# Side-chain variants of a nanobody against UPF0102 protein HEAR0176

The target was UPF0102 protein HEAR0176: MRLPTFLKRPRTARQIVGQMGEDEALRYLQKQGLALIERNFRCKGGEIDLVMQDGDTLVFVEVRKRADKNHGGAAASVTPEKQKRLIVAAHIFLQRYKMPPACRFDVIAIDATEMNWLKNAIES

The starting binder was this nanobody, numbered sequentially along its chain: QLQLVESGGGLVQAGGSLRLSCTASGSTSSQGWFRQGPGKEREFVAVIVISIGMTYYVDSVKGRFTISRDNAKNTLYLQMNSLKSEDTAVYYCAAKDIRSLNDDYWGKGTRVTVSS

A model of the two together, with the target as the first chain:
Amino acid sequence: MRLPTFLKRPRTARQIVGQMGEDEALRYLQKQGLALIERNFRCKGGEIDLVMQDGDTLVFVEVRKRADKNHGGAAASVTPEKQKRLIVAAHIFLQRYKMPPACRFDVIAIDATEMNWLKNAIES
Amino acid sequence: QLQLVESGGGLVQAGGSLRLSCTASGSTSSQGWFRQGPGKEREFVAVIVISIGMTYYVDSVKGRFTISRDNAKNTLYLQMNSLKSEDTAVYYCAAKDIRSLNDDYWGKGTRVTVSS
Repeated sequence: MRLPTFLKRPRTARQIVGQMGEDEALRYLQKQGLALIERNFRCKGGEIDLVMQDGDTLVFVEVRKRADKNHGGAAASVTPEKQKRLIVAAHIFLQRYKMPPACRFDVIAIDATEMNWLKNAIES
Repeated sequence: QLQLVESGGGLVQAGGSLRLSCTASGSTSSQGWFRQGPGKEREFVAVIVISIGMTYYVDSVKGRFTISRDNAKNTLYLQMNSLKSEDTAVYYCAAKDIRSLNDDYWGKGTRVTVSS
């Protein structure tokens, strides 16, 4: 079966910028010893940018990148709506486990040339 | 070895309430309740993911059972309200050790009998 031509179209500029931020975050976390479980988990009502394994702990990662320096910093708190969507997605993701492991929510904040890893940054 | 001690089972009339307790000897990543009715396989009832406070219930107990935890006492609770005869079972506490991905631990069980 041949793929339709439109499936091979290049990404838009906004998609490229967002993915570069996530790719950099993933590489950084892998250098810190975390293993990738899944990228871009989506479900009804929620999504998770990266699901990582840190030893015996499952880590749900939100990656935030500021498009330009004139907006609030990427280290600014994740909005309540975004937090709720992340929590809903984690809830659904965890149903694959009979007895879920330890979990946490982390934020990778990307600000121009700086990347900040904020552990346990989202209260659930 | 993680040790789990259940209590709170007993005989209760339909429509009544019971509260089960389970104390763990060490830190856990999740704790939950399973039950085994007469002639049935052990089935999931409820679980709490301790680090993030998420809870899950089997559909048949939603709205009637509430799982909760006292972190200071390392004790899990199952408040069972509006009990039905089909809730009759041995209830087992289960936990995952915080230091393990694969090891699940089980209590000896506490019997709940719901009479009409």

The site centered on a target loop running from Tyr97 through Lys98, Met99, Pro100 and Pro101 to Ala102. Around it lay a helix bearing His91, a strand with Cys103 and Phe105, and a patch formed by Gln53, Asp56 and Leu58. No binding was measured here; every structure and effect was predicted.

## Round 1: Ser29 to Asn, Arg99 to Ala

Mutating the binder's Ser29 to Asn and Arg99 to Ala was predicted to be strongly deleterious. Ser29 had hydrogen-bonded to the backbone of target Pro100 and rested against Pro101 and Ala102, while Arg99 only grazed target Asp56. The variant could not be placed reliably, leaving each mutation's share unclear.

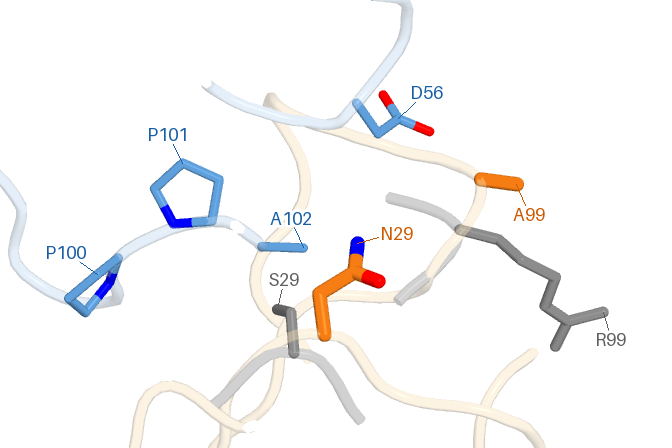
Ser29 to Asn and Arg99 to Ala near target Asp56 and Pro100 to Ala102, with old side chains gray, new ones orange and target residues blue. Throughout, dashed lines are the polar contacts of just the one model drawn; a bond that most other predictions lack is treated as absent in the text.

## Round 2: Ser29 to Asn

With Ser29 to Asn alone, computed binding went down sharply. No dependable complex emerged, suggesting that the larger amide fitted poorly against the target loop. The starting design remained the current lead.

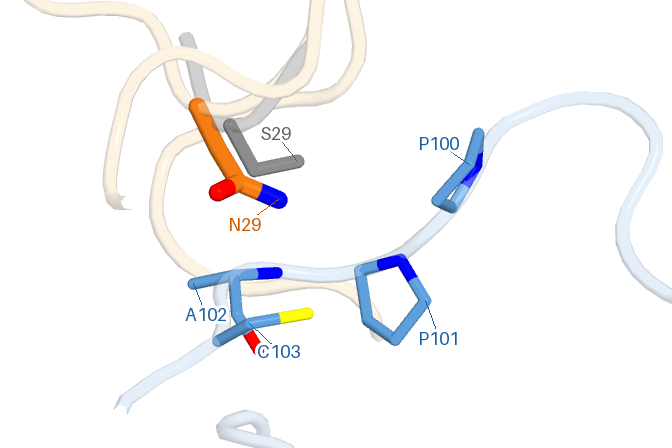
Ser29 to Asn beside target Pro100 through Cys103.

## Round 3: Ser30 to Pro, Tyr56 to Val

Ser30 to Pro with Tyr56 to Val was computed to be highly unfavorable. Ser30 and Tyr56 had hydrogen-bonded to the target backbone at Pro100 and His91, respectively. Neither new side chain could donate such a bond, which may explain why no convincing arrangement was found.

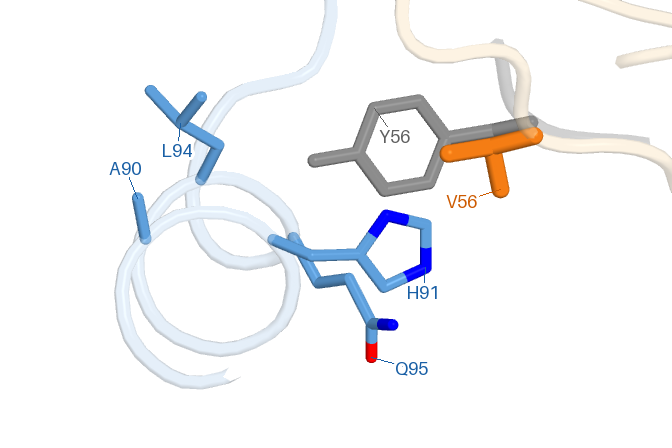
Tyr56 to Val, overlaid on the earlier pose, near target His91 and Gln95.

## Round 4: Met54 to Leu

Met54 to Leu was predicted to be beneficial, and the variant became the current lead. Methionine had touched target Ile87, Ala90 and His91; leucine kept only His91. Elsewhere, binder Trp106 gained contact with target Lys98, while Ser29 drew away from target Pro101, Val47 left target Met99, and Tyr56 lost its hydrogen bond. These contacts did not readily explain the gain, though the less flexible leucine may cost less to immobilize.

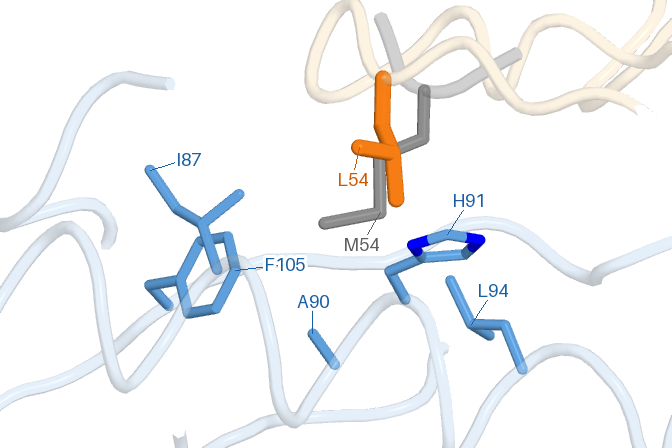
Met54 to Leu among target Ile87, Ala90 and His91.

## Round 5: Ser30 to Trp

Predicted binding was far weaker after Ser30 to Trp. Serine had nestled against target Pro100 and bonded to its backbone. The bulky indole probably had no room there, and the binder's placement became uncertain.

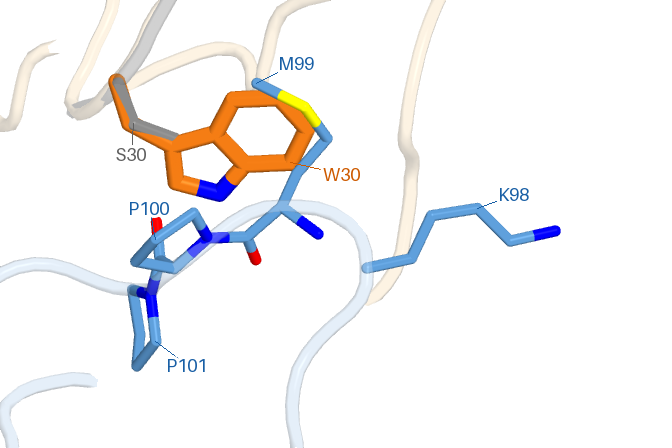
Ser30 to Trp, overlaid on the earlier pose, beside target Lys98 through Pro101.

## Round 6: Val49 to Trp, Ile52 to Glu

Combining Val49 to Trp with Ile52 to Glu was predicted to be severely damaging. Val49 had leaned on target Pro100 and Cys103; Ile52 had met target Cys103 and Phe105, with a backbone hydrogen bond to Ser124. The variant lacked a reliable binding mode, whether from crowding, a charge on a nonpolar surface, or both.

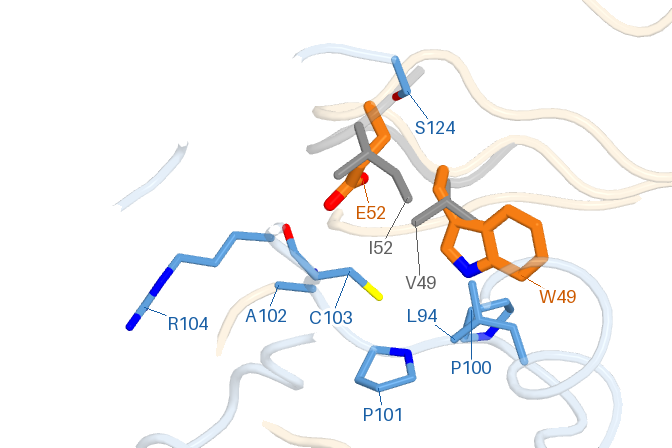
Val49 to Trp and Ile52 to Glu, overlaid on the earlier pose, near target Pro100, Cys103 and Ser124.

## Round 7: Leu101 to Lys

The binder's Leu101 to Lys was predicted to be neutral and was not kept. Both side chains lay against target Asp56, so a positive charge beside this acid brought no evident advantage.

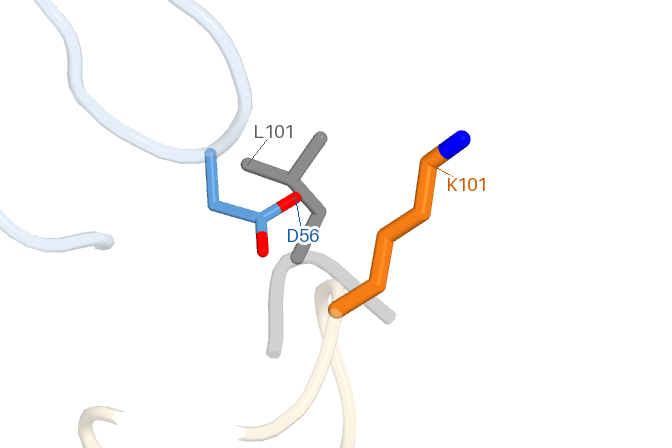
Leu101 to Lys beside target Asp56, with the old binder overlaid on the new pose.

## Round 8: Tyr56 to Ser

Tyr56 to Ser was computed to be unfavorable. The ring had packed against target His91, which serine hardly reached. Binder Ser29 and Leu101 both picked up contact with target Pro101, apparently too little to make up for the lost packing on the helix.

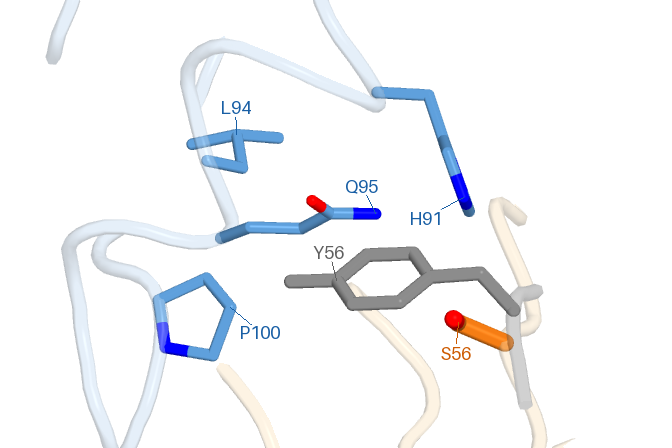
Tyr56 to Ser near target His91, Leu94 and Gln95.

## Round 9: Gln31 to Met

Gln31 to Met left computed binding essentially unchanged, and the current lead stood. Either residue merely brushed target Met99, so a more hydrophobic side chain probably had little surface to bury.

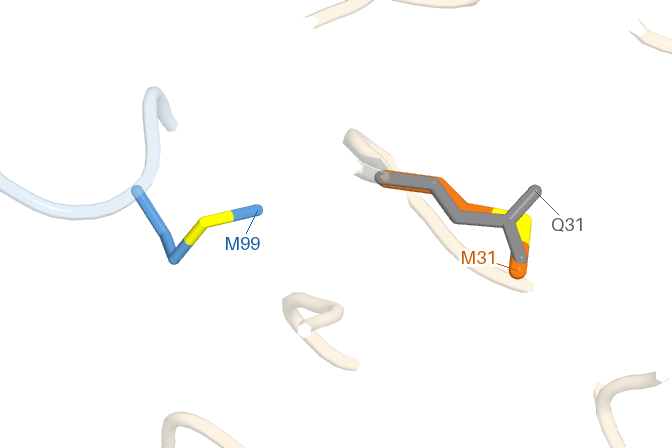
Gln31 to Met beside target Met99.

## Round 10: Ser29 to Trp, Leu101 to Tyr

Computed binding went down steeply with Ser29 to Trp and Leu101 to Tyr. The original residues had contacted target Ala102 and Asp56, respectively, and the variant gave no trustworthy complex. Given the asparagine result, crowding at position 29 seemed likely, but the tyrosine's effect could not be separated.

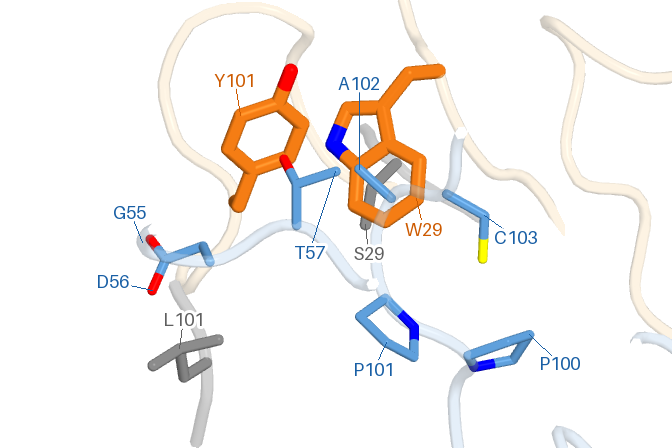
Ser29 to Trp and Leu101 to Tyr near target Asp56, Pro101 and Ala102.

## Round 11: Ser30 to Ile

Ser30 to Ile was predicted to be markedly deleterious. Isoleucine removed the hydroxyl that had bonded to target Pro100 and added a branched hydrocarbon. Either change might explain why the binder found no well-defined position.

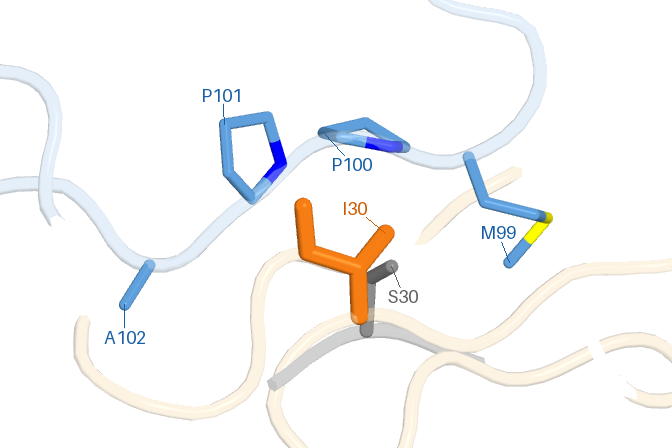
Ser30 to Ile, overlaid on the earlier pose, beside target Met99 through Ala102.

## Round 12: Ser29 to Leu

Ser29 to Leu made predicted binding much weaker. Serine had sat against target Ala102, whereas leucine's contacts could not be assigned. Polar asparagine and nonpolar leucine had now fared alike, pointing to size as the problem.

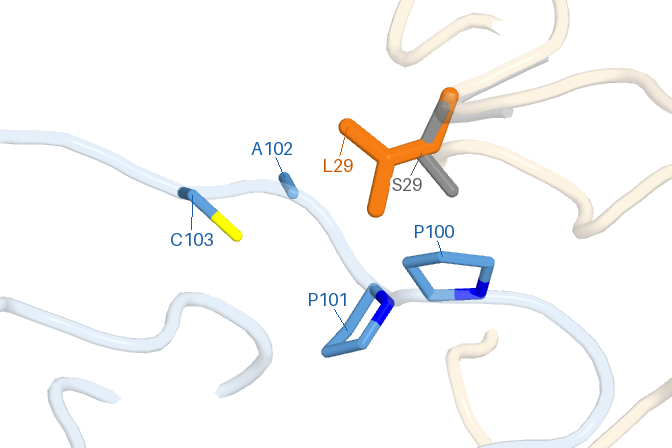
Ser29 to Leu, overlaid on the earlier pose, beside target Pro100 through Cys103.

## Round 13: Arg99 to Gly

The binder's Arg99 to Gly was predicted to be tolerated, with no gain, and was not carried forward. Contact with target Asp56 was marginal before and after, suggesting that arginine supplied no important salt bridge.

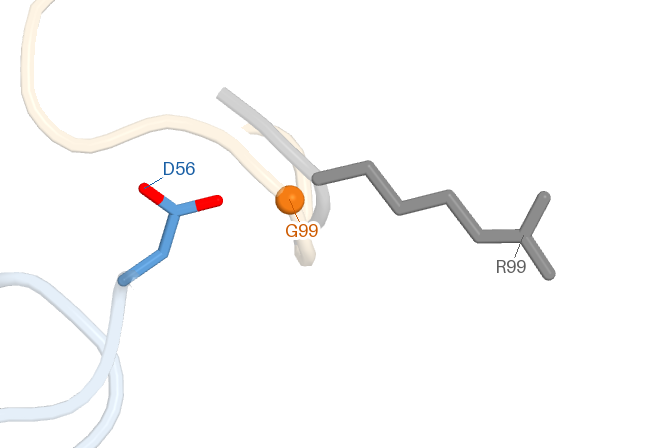
Arg99 to Gly near target Asp56.

## Round 14: Lys96 to Trp

Lys96 to Trp was computed to be very unfavorable. The lysine had stretched along target Met99, Pro100 and Pro101. A rigid indole presumably could not follow the loop as that slender, flexible chain had, and no credible complex resulted.

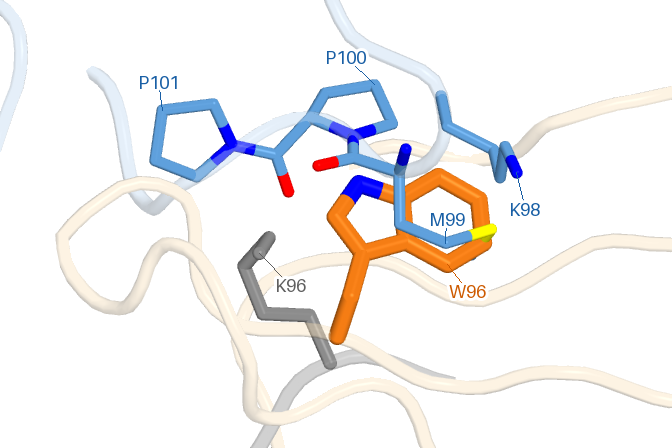
Lys96 to Trp, overlaid on the earlier pose, beside target Lys98 through Pro101.

## Round 15: Ser29 to Ala

With Ser29 to Ala, computed binding went up, and the mutation joined Leu54 in the current lead. Alanine kept the contact with target Ala102 and added Pro101, which binder Leu101 now touched too. Serine had shown no hydrogen bond to the target in the preceding lead, so a methyl group plausibly suited this tight, nonpolar spot better.

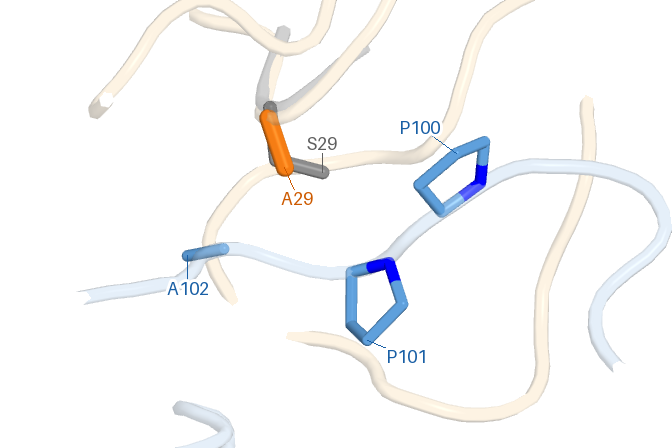
Ser29 to Ala beside target Pro100, Pro101 and Ala102.

## Round 16: Ser30 to Met, Tyr56 to Phe

Together, Ser30 to Met and Tyr56 to Phe were predicted to be highly damaging. The variant could not be positioned with confidence. Phenylalanine retained a ring like the one that had met target His91, so replacing the serine bonded to target Pro100 was the likelier cause, though neither mutation was tested alone.

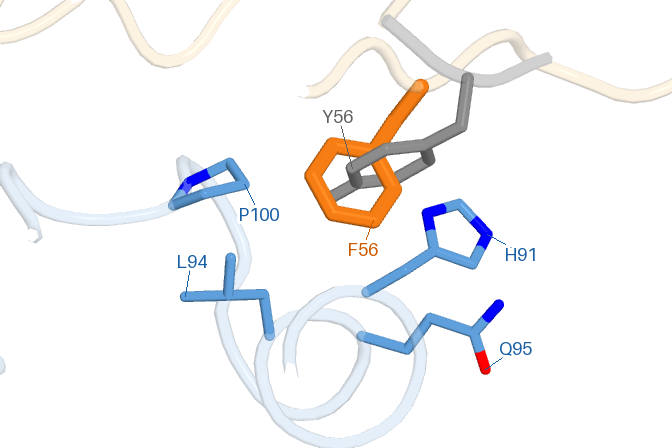
Tyr56 to Phe near target His91, Leu94 and Gln95.

## Round 17: Ser30 to Ala, Arg99 to Ala

Predicted binding was again far weaker with Ser30 to Ala and Arg99 to Ala, and the bound arrangement was uncertain. Binder Arg99, at the fringe of target Asp56, had been dispensable in round 13, which cast suspicion on position 30. Alanine added no bulk there, suggesting that the hydrogen bond to target Pro100 itself mattered.

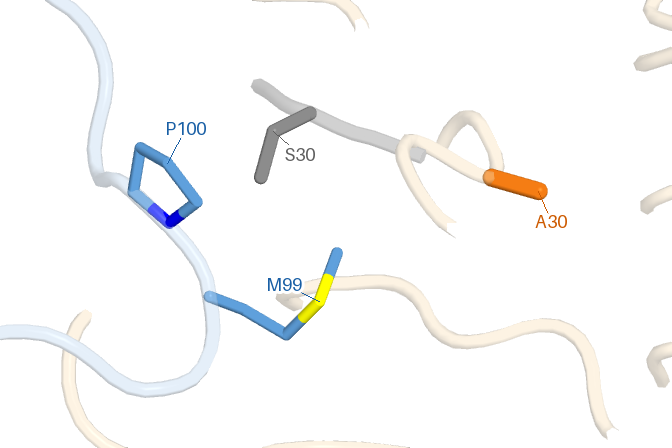
Ser30 to Ala, overlaid on the earlier pose, beside target Met99 and Pro100.

## Round 18: Val49 to Phe, Ser100 to Tyr

Val49 to Phe plus Ser100 to Tyr was predicted to be strongly deleterious. Val49 had pressed against target Pro100, while binder Ser100 only skimmed target Asp56. No reliable structure showed the new contacts. A ring may have overfilled position 49, but as in round 6, a second mutation clouded the interpretation.

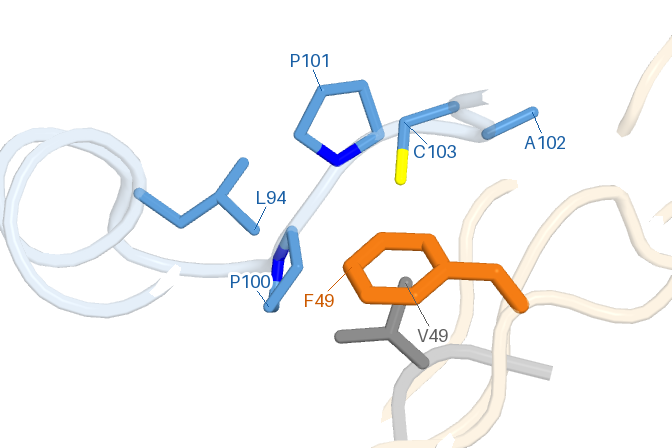
Val49 to Phe near target Leu94, Pro100 and Cys103.

## Round 19: Thr55 to Ile, Leu101 to Phe

Thr55 to Ile with Leu101 to Phe was predicted to be advantageous, and both were kept. Position 55 made no consistent target contact before or after. Phenylalanine preserved leucine's contacts with target Gln53, Asp56 and Pro101, reached Leu58 and Tyr97, and added a hydrogen bond from its backbone to Asp56. Better filling of this patch probably drove the gain, although an indirect contribution from Ile55 remained possible.

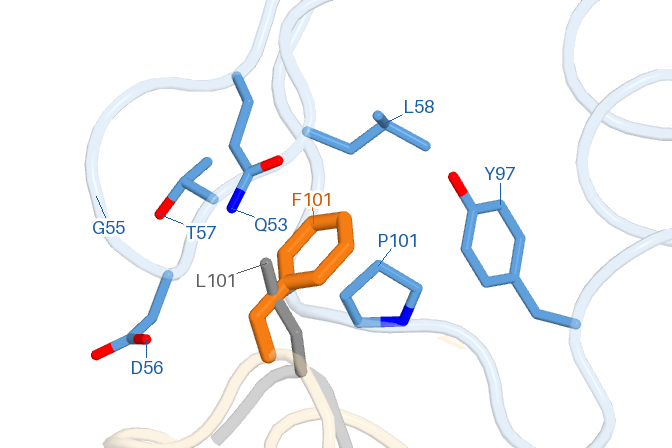
Leu101 to Phe among target Gln53, Asp56, Leu58, Tyr97 and Pro101.

## The resulting design and the target's preferences

The best design overall carried Ala29, Leu54, Ile55 and Phe101, and its predicted binding was far stronger than the start's, with a confidently modelled interface.

Its sequence was: QLQLVESGGGLVQAGGSLRLSCTASGSTASQGWFRQGPGKEREFVAVIVISIGLIYYVDSVKGRFTISRDNAKNTLYLQMNSLKSEDTAVYYCAAKDIRSFNDDYWGKGTRVTVSS

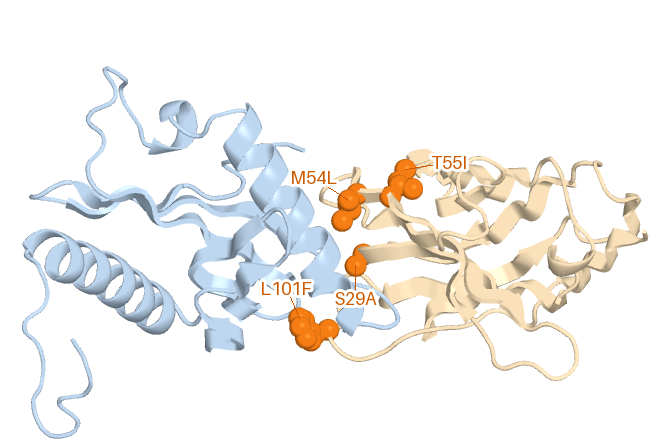
The whole final complex, with the target pale blue, the binder pale orange and side chains that differ from the start as orange spheres.

The predictions favored a close fit around the target's loop from Met99 to Ala102. On the binder, that meant tiny, nonpolar Ala29, the Ser30 hydroxyl for the backbone of target Pro100, and slender Lys96, which in the final model also hydrogen-bonded to the backbone of target Met99. Binder Phe34, Val47, Ala94 and Asp104 surrounded that methionine, and Ser51 bonded to the backbone of target Cys103, though none of these was varied.

On the flanks, the predictions favored hydrophobic and aromatic packing: Leu54 and Tyr56 against target His91, and probably Phe101 against target Leu58 and Tyr97. Compact Val49 and nonpolar Ile52 seemed worth keeping, on the evidence of paired mutations only, while binder positions 31 and 99 accepted the single changes tried. The models argued against adding bulk at 29 or 96, and probably 49, against trimming Tyr56 to a small residue, and against replacing Ser30.